User: What is the target, and where is the binding site?

Expert: It is a GFA family protein from Betaproteobacteria. The site is a patch of strands and loops with a mix of charged, polar and aromatic side chains.

User: The target sequence is: MIRGSCLCGQVRYEITGPLRGALNCHCSMCRKAHGAAFRSRASVKASDFRWTQGAELVTFYESSPGNHRGFCRVCGSPLLSRFDFEPSFYGLPLGALDDDPGIKPKRHVFVA

The starting antibody Fv is: VH: QVQLQHSGGGLEQPGGSLRISCAASGFTFDKYTMSWVRQAPGKGLQWVSTIKISSGKTHYADSVRGRFTVSRDTSKNMVYLQMNSLRVEDTALYYCVKSYEGESFWGQGTLVTVSS VL: DIQMTQSPATLSVSPGETVTLSCRASQSVDIGYAWYRHKAGQAPMILVSGLDPDGSGAPARFSGSGYGTEFTLTITSLQSEDFAVYYCLQYRSFPFTFGQGTKVEVK

Structure prediction before any mutation:
Amino acid sequence: MIRGSCLCGQVRYEITGPLRGALNCHCSMCRKAHGAAFRSRASVKASDFRWTQGAELVTFYESSPGNHRGFCRVCGSPLLSRFDFEPSFYGLPLGALDDDPGIKPKRHVFVA
Amino acid sequence: QVQLQHSGGGLEQPGGSLRISCAASGFTFDKYTMSWVRQAPGKGLQWVSTIKISSGKTHYADSVRGRFTVSRDTSKNMVYLQMNSLRVEDTALYYCVKSYEGESFWGQGTLVTVSS
Amino acid sequence: DIQMTQSPATLSVSPGETVTLSCRASQSVDIGYAWYRHKAGQAPMILVSGLDPDGSGAPARFSGSGYGTEFTLTITSLQSEDFAVYYCLQYRSFPFTFGQGTKVEVK
């Protein structure tokens, strides 16, 4: 089980299954959404994810058609992405994890 | 265990009609998509149509839009492809494909032959 | 429509070799891609996807990489069943489109 949270601690979640597809994304949207040189992310099945606290504080922004980026509206921490083309998976920024996910992204993908 | 059983198929003339079907078992029928993918002799794979089982929403390749209709019967766990106004280029092995949670399961296919 | 272009068209190799197959999309498909192996006389089999690039349901010798427009499939230590045709697919947007295929054949 892996836990995650926002900076202010009001939004929390749990992951009960494996993380997959870890990578570092340098696209401009990832850089701007995270205020960073790249986004470290992995995928998780939606059925393995649950909010444990503060789900009502999460706001989603559609950064491109069908790609929804969720963040804590109180502290601004990015928390997950949802995909209209694949709603059974979420994208998770690794920086929000409170436990070691047991994987490290080794690949970098370019920005467009 | 996921199983996809094909039925239907066969020989038809240009301008004719044929209905092929796919029976699904071993999973919850209502939370996935079913697609039809075909392979003409000596050619690669070509997507034909998709139906989202929960909503019934459909999508079609341009080459079949208006001629083919994909449908489902959730009480029987069946997906159908009604093929009207058949053309010789519709000759292919037709696979039904279940997609859910990043997984893809394929039936063994049903041959449809369109010739004079 | 999003065009998927595979390279090479044909690859002649010996068993036990490591190979990398390539696929390019004409526009970004984000993580919405997959790789399939199609052996003659059998249904295609999914190997890896952008959401599951280690292919949890496929042999460990298959791994995928890529995001956006460029994707690869790496096969380590080719086995006899790996001499087949490989397809990439984008499913980010309708219409879904396959690449034209890469045939992997014995040298």

How are the candidates judged?

Expert: Nothing is measured in a lab; structures and effects alike are computed predictions. Each candidate is compared with the parent sequence, the best design so far. Numbering runs sequentially along each chain, without an antibody scheme, and residues with no heavy-chain or light-chain label are the target's.

User: Light-chain Pro53 in CDR-L2 rests on Gly21, and light-chain Tyr91 in CDR-L3 on Phe85. Should P53S with Y91E be avoided?

Expert: Yes, predicted binding drops sharply, and no reliable pose emerges. Losing proline's rigidity could contribute, as could placing an acid near Glu86.

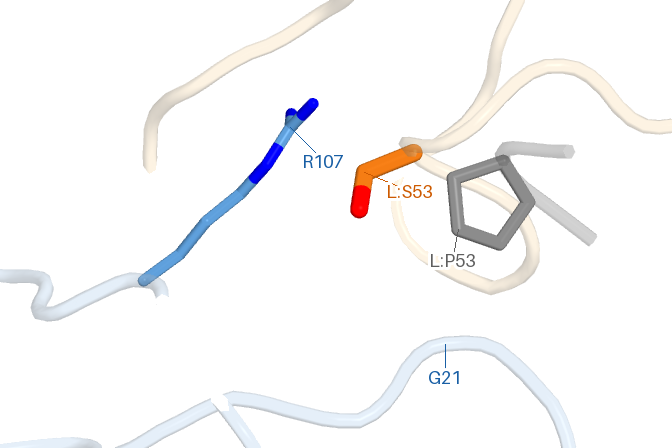
Light-chain P53S near Gly21 and Arg107, with the old side chain gray, the new one orange and target residues blue. In every panel, a dashed line is a polar contact in that particular model; a bond that most other predictions lack is treated as absent in the text.

User: Heavy-chain Gly102 in CDR-H3 grazes Glu86, Ser88 and Phe89. Light-chain Leu51 lies against Glu86 and Phe89, while light-chain Arg92 meets Phe85 and hydrogen-bonds to Pro65's backbone. If the parent sequence acquires G102R, L51F and R92H, which way does binding move?

Expert: Downward, in the prediction. The phenylalanine adds contact with Phe83 and Phe85, but the histidine loses the backbone bond. The new arginine sits near Arg20 and Lys45, suggesting repulsion, and heavy-chain Glu101 loses its salt bridge to Lys45.

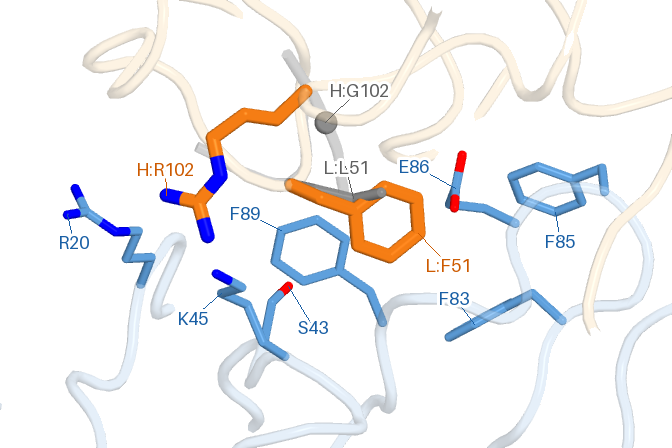
Light-chain L51F and heavy-chain G102R with Arg20, Lys45, Phe83, Phe85 and Phe89.

User: Heavy-chain Glu101 pairs with Lys45 and hydrogen-bonds to Ser47 and Ser88. Does E101I make a weaker binder when combined with light-chain P53T and Y91H, at the Gly21 and Phe85 contacts?

Expert: Yes, a weaker one is predicted, with its placement uncertain. Isoleucine cannot supply glutamate's polar side-chain bonds, though any of the three replacements could be responsible.

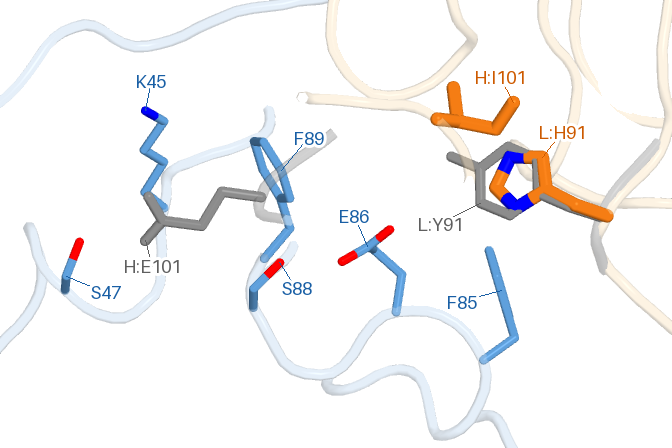
Heavy-chain E101I and light-chain Y91H, laid onto the parent pose, near Lys45, Ser47 and Phe85.

User: Heavy-chain Glu103 only brushes Lys45, and light-chain Leu51 contacts Glu86 and Phe89. How would you describe the impact of E103I with L51Y?

Expert: Negative, most likely, and the modelled pose is unreliable. Tyrosine's hydroxyl may be awkward to bury, or the acid near Lys45 may be missed.

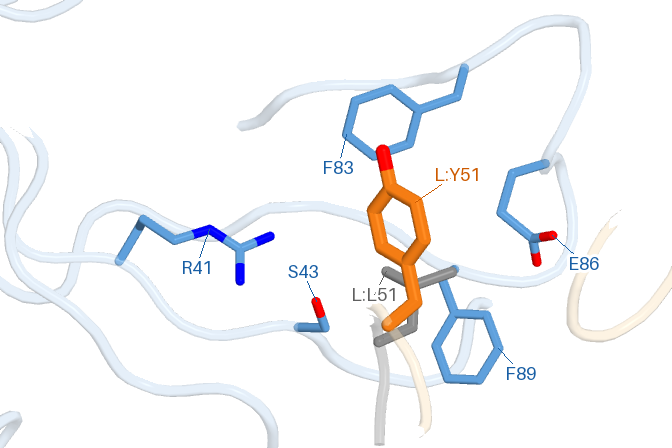
Light-chain L51Y among Arg41, Ser43, Phe83, Glu86 and Phe89.

User: Heavy-chain Gly102 and light-chain Leu51 both border Glu86 and Phe89. Is G102S with L51I an upgrade or a downgrade?

Expert: Neither; it is a predicted sideways move, so the parent sequence stays. Isoleucine keeps leucine's partners, and serine just skims Phe89. Light-chain Tyr91 gains a hydrogen bond to Glu86 while heavy-chain Glu101 loses two, so small shifts may cancel.

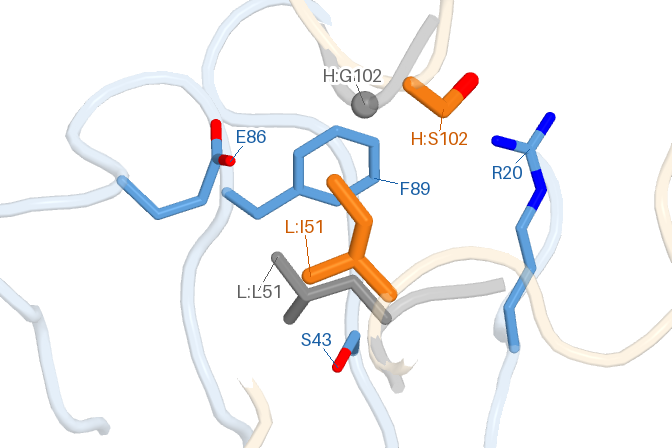
Light-chain L51I and heavy-chain G102S near Arg20, Ser43, Glu86 and Phe89.

User: Light-chain Gly32 in CDR-L1 grazes Phe85, and light-chain Arg92 touches Phe85 and Pro65. Should G32D with R92Y be avoided?

Expert: Yes, computed binding falls steeply, leaving no trustworthy pose. Aspartate may be unwelcome beside an aromatic ring, and tyrosine may not reproduce arginine's backbone bond.

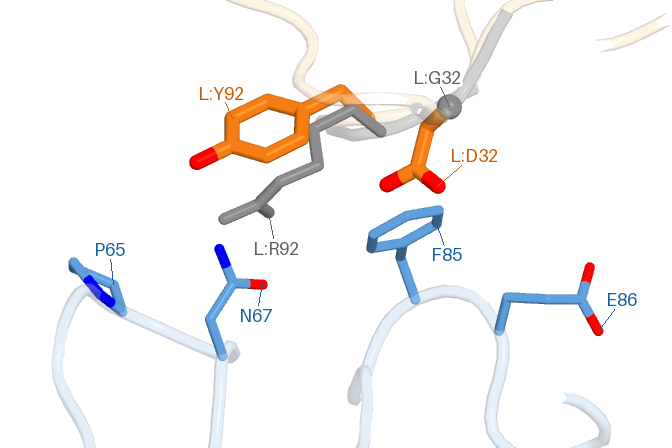
Light-chain R92Y and G32D, laid onto the parent pose, near Pro65, Asn67, Phe85 and Glu86.

User: Light-chain Ile31 lightly touches Arg41, Ser43 and Phe85, and light-chain Gly32 brushes Phe85. With I31R and G32W, where does binding go?

Expert: Downward, the prediction says, without a settled pose. Arginine could repel Arg41, and tryptophan may need more room than glycine leaves.

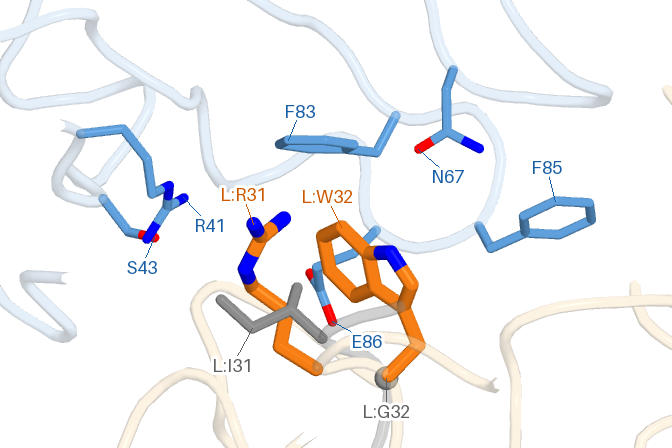
Light-chain I31R and G32W near Arg41, Ser43, Phe83 and Phe85.

User: Heavy-chain Glu101 engages Lys45, Ser47 and Ser88, and light-chain Asp30 hydrogen-bonds to Asn67. Does E101Y with D30Y weaken the binder?

Expert: Yes, greatly in the prediction, and no convincing pose remains. Two acids with polar partners become bulky rings, which probably cannot preserve that bonding geometry.

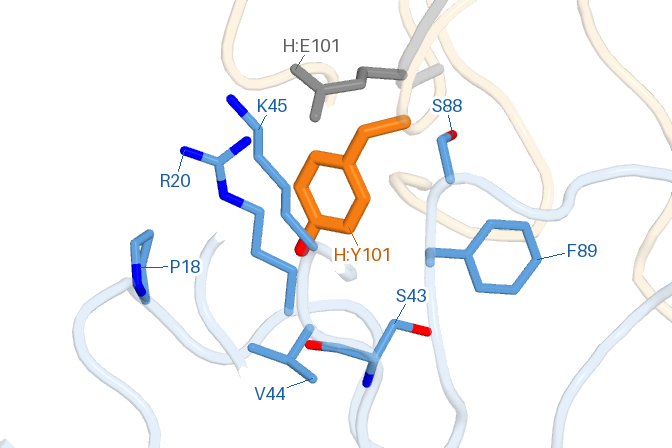
Heavy-chain E101Y near Arg20, Lys45, Ser88 and Phe89.

User: Heavy-chain Lys52 in CDR-H2 has no consistent target contact, while light-chain Leu51 meets Glu86 and Phe89. What is the impact of K52Y with L51F?

Expert: Strongly positive in the prediction, and this becomes the parent sequence. Light-chain Phe51 nestles against Phe83, Phe85, Glu86, Phe89 and Ser43, with a backbone hydrogen bond to the last. The new tyrosine only skims Asp84, Phe85 and Pro87. Light-chain Tyr91 gains a bond to Glu86, although the Lys45 salt bridge and the Asn67 bond disappear.

Filling the aromatic cluster is a plausible explanation, though L51F is not isolated. If so, its companion replacements probably mask that benefit in the earlier candidate.

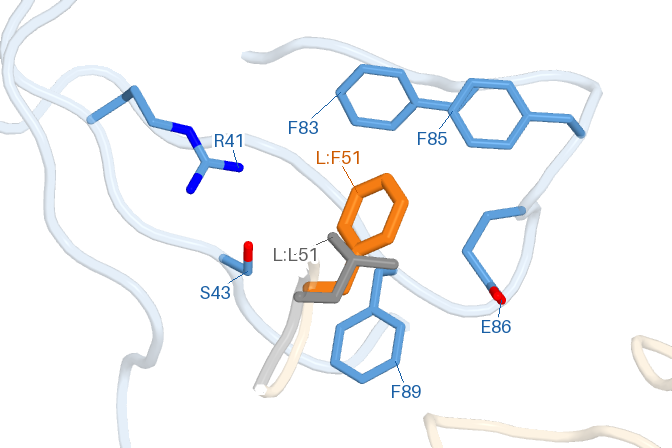
Light-chain L51F among Ser43, Phe83, Phe85, Glu86 and Phe89.

User: Heavy-chain Glu101 bonds to Ser47 and Ser88, light-chain Asp52 forms a salt bridge with Arg20, and light-chain Arg92 bonds to Pro65. Is E101Y with D52W and R92L an upgrade or a downgrade?

Expert: A large predicted downgrade, with no dependable pose. Three charged side chains give way to largely hydrophobic ones, probably sacrificing several polar anchors at once.

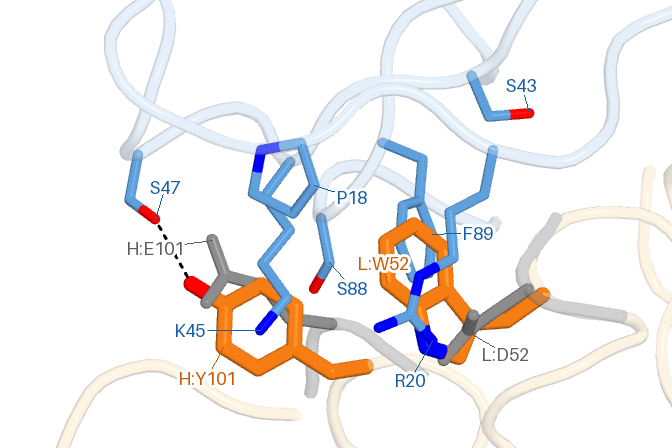
Heavy-chain E101Y and light-chain D52W near Arg20, Lys45, Ser47 and Ser88.

User: Light-chain Asp52 pairs with Arg20, and light-chain Arg92 contacts Pro65 and Phe85. Should D52A with R92K be avoided?

Expert: Yes, modelled binding drops. Alanine gives up the salt bridge, which a new backbone bond from light-chain Gly55 to Arg20 apparently cannot offset. Lysine keeps Phe85 but misses Pro65, so positive charge alone seems insufficient for that bond.

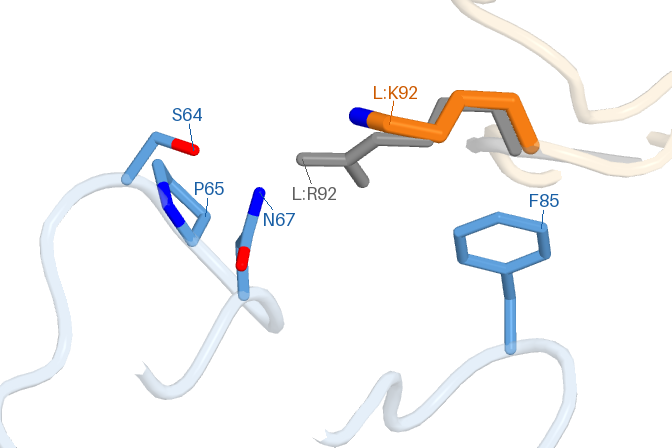
Light-chain R92K near Ser64, Pro65, Asn67 and Phe85.

User: Heavy-chain Tyr52 skims Asp84, Phe85 and Pro87. Light-chain Tyr91 lies on Phe85 and bonds to Glu86. Which way do Y52N and Y91I move binding?

Expert: Probably nowhere; the prediction stays flat and the parent sequence stands. Isoleucine makes only faint contact, but asparagine bonds to Asp84's backbone, and CDR-H1 reaches Ser47, Pro87 and Tyr90. Those gains may compensate, so neither tyrosine looks indispensable.

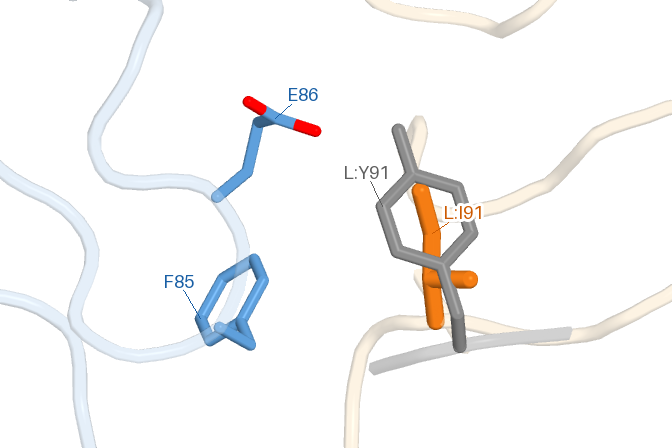
Light-chain Y91I beside Phe85 and Glu86.

User: Heavy-chain Gly102 grazes Ser88 and Phe89, light-chain Phe51 sits in the aromatic cluster, and light-chain Ser56 brushes Arg20. Do G102D, F51L and S56R make a weaker binder?

Expert: Yes, a much weaker one is predicted. Leucine loses Ser43, Phe83 and Phe85, arginine approaches the positive Arg20 and Lys45, and aspartate makes little contact. Lost packing and repulsion probably both count, even though the Lys45 salt bridge returns.

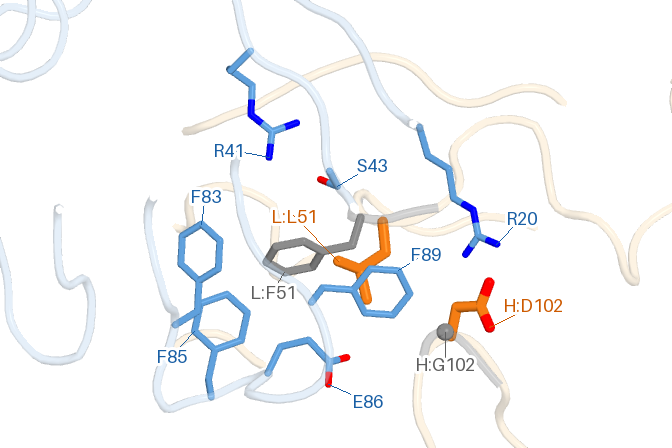
Light-chain F51L and heavy-chain G102D with Arg20, Phe83, Phe85 and Phe89.

User: On the light chain, Asp52 pairs with Arg20, Ser56 brushes it, and Arg92 bonds to Pro65. What is the impact of light-chain D52N, S56R and R92A?

Expert: Negative, according to the prediction. Asparagine hydrogen-bonds to Arg20 without the salt bridge, and the new arginine presses against that same positive residue. Alanine retains only Phe85. The charge balance around Arg20 probably worsens.

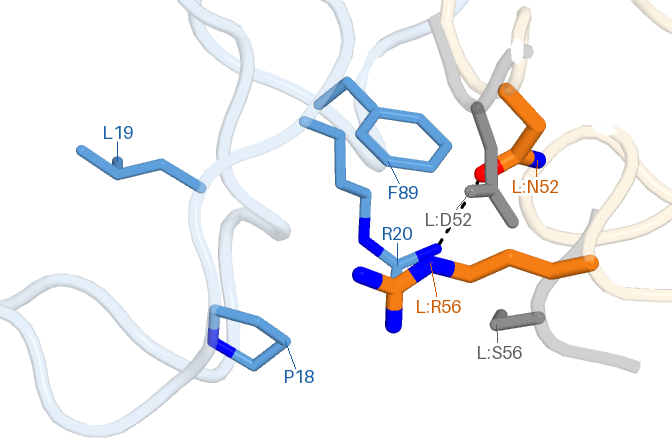
Light-chain D52N and S56R near Pro18, Leu19, Arg20 and Phe89.

User: Heavy-chain Tyr100 rests on Ser88, and light-chain Asp54 has no regular target contact. Is Y100G with D54E an upgrade or a downgrade?

Expert: A predicted upgrade, and both replacements carry forward. Glycine scarcely touches Ser88, but glutamate lies along Arg20 and hydrogen-bonds to Gly21's backbone. Its extra methylene plausibly supplies the reach, though removing the tyrosine may also help.

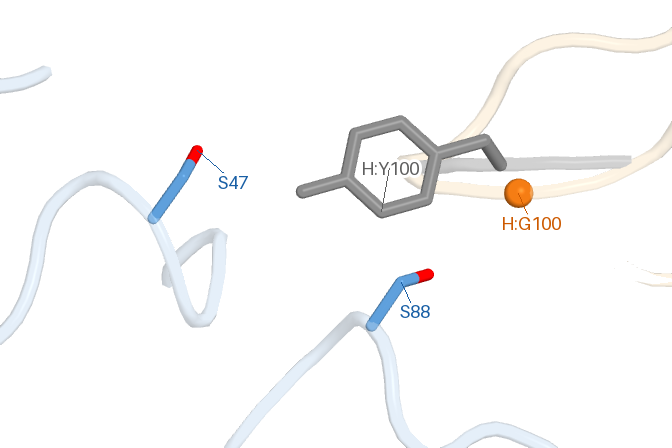
Heavy-chain Y100G near Ser47 and Ser88.

User: Heavy-chain Thr33 and Ser99 make no steady target contact, and light-chain Ile31 grazes Arg41. Should T33I, S99T and I31L be avoided?

Expert: No, they boost predicted binding and join the parent sequence. The isoleucine brushes Pro87, the leucine skims Leu23, Arg41 and Phe85, and the threonine stays clear of the target. Such faint contacts do not readily explain the gain.

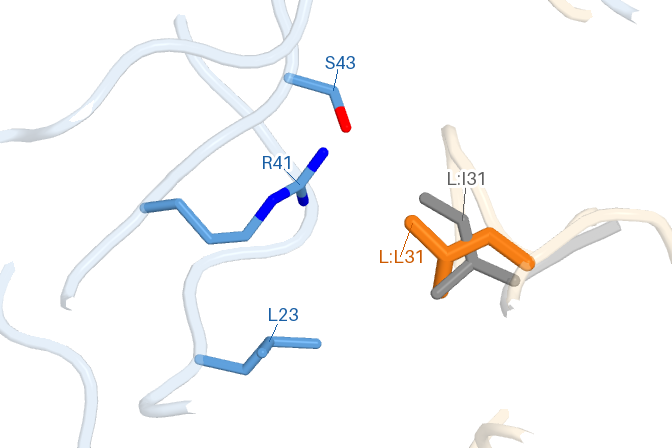
Light-chain I31L near Leu23, Arg41 and Ser43.

User: Light-chain Asp52 pairs with Arg20, and light-chain Pro53 rests on Gly21. With D52N and P53R, where does binding go?

Expert: Far downward, in the prediction. The salt bridge shrinks to a hydrogen bond, and light-chain Ser56 loses its bond to Arg20. The new arginine keeps Gly21 and bonds to Ala22's backbone, but nears Arg107. Unfavorable charge and a looser loop are plausible causes.

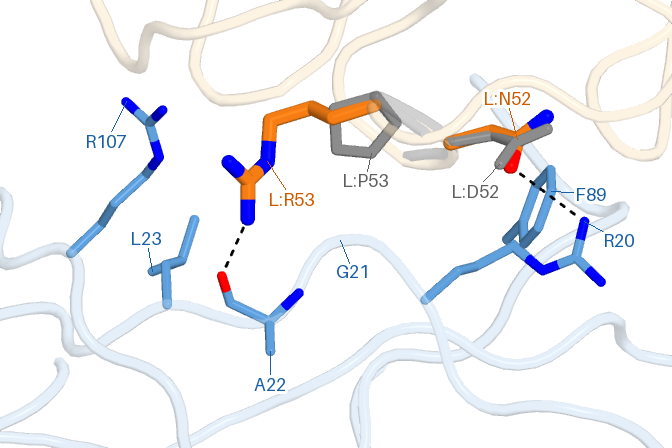
Light-chain P53R and D52N with Arg20, Gly21, Ala22 and Arg107.

User: Light-chain Tyr91 and Arg92 both lie against Phe85, bonding to Glu86 and Pro65 respectively. Does Y91N with R92M weaken the binder?

Expert: Yes, it is predicted to. Both hydrogen bonds vanish, and both new side chains only graze Phe85. Bonds gained elsewhere, to the Asp84 and Ser47 backbones, apparently fall short of compensating.

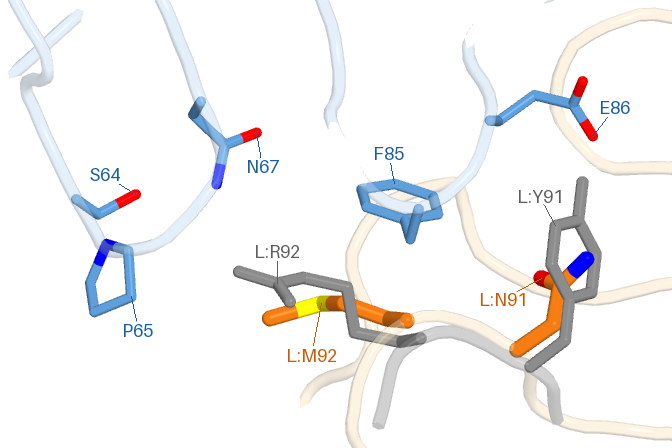
Light-chain R92M and Y91N near Pro65, Phe85 and Glu86.

User: Which design comes out best, and what does this target want?

Expert: The best carries heavy-chain T33I, K52Y, S99T and Y100G with light-chain I31L, L51F and D54E. Its predicted binding is far better than the starting design's, with a confidently modelled interface.

Its sequence is: VH: QVQLQHSGGGLEQPGGSLRISCAASGFTFDKYIMSWVRQAPGKGLQWVSTIYISSGKTHYADSVRGRFTVSRDTSKNMVYLQMNSLRVEDTALYYCVKTGEGESFWGQGTLVTVSS VL: DIQMTQSPATLSVSPGETVTLSCRASQSVDLGYAWYRHKAGQAPMILVSGFDPEGSGAPARFSGSGYGTEFTLTITSLQSEDFAVYYCLQYRSFPFTFGQGTKVEVK

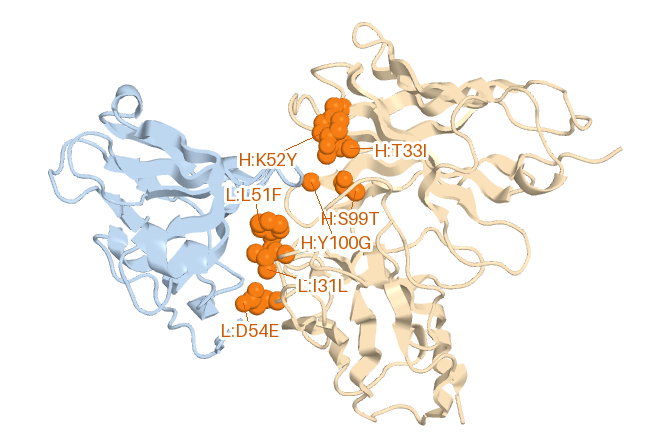
The whole final complex, target pale blue and binder pale orange, with side chains that differ from the start as orange spheres.

The predictions favor an interface led by CDR-L2. They prefer phenylalanine at light-chain position 51, among Phe83, Phe85 and Phe89. Around Arg20 and Gly21, they favor the acidic light-chain Asp52 and Glu54, the rigid light-chain Pro53 and the small, polar light-chain Ser56.

Elsewhere, they favor heavy-chain Glu101 bonding to Ser47 and Ser88, and light-chain Arg92 bonding to Pro65's backbone. Light-chain Tyr91 suits Phe85 and Glu86, though isoleucine is tolerated in one pairing. The framework's light-chain Tyr67 covers Val109 and Phe110 but is never varied.

Since every candidate combines replacements, these preferences are inferences. The predictions argue against adding positive charge near Arg20, Arg41, Lys45 or Arg107, putting bulk or charge at light-chain Gly32, and trading the polar anchors for hydrophobic side chains.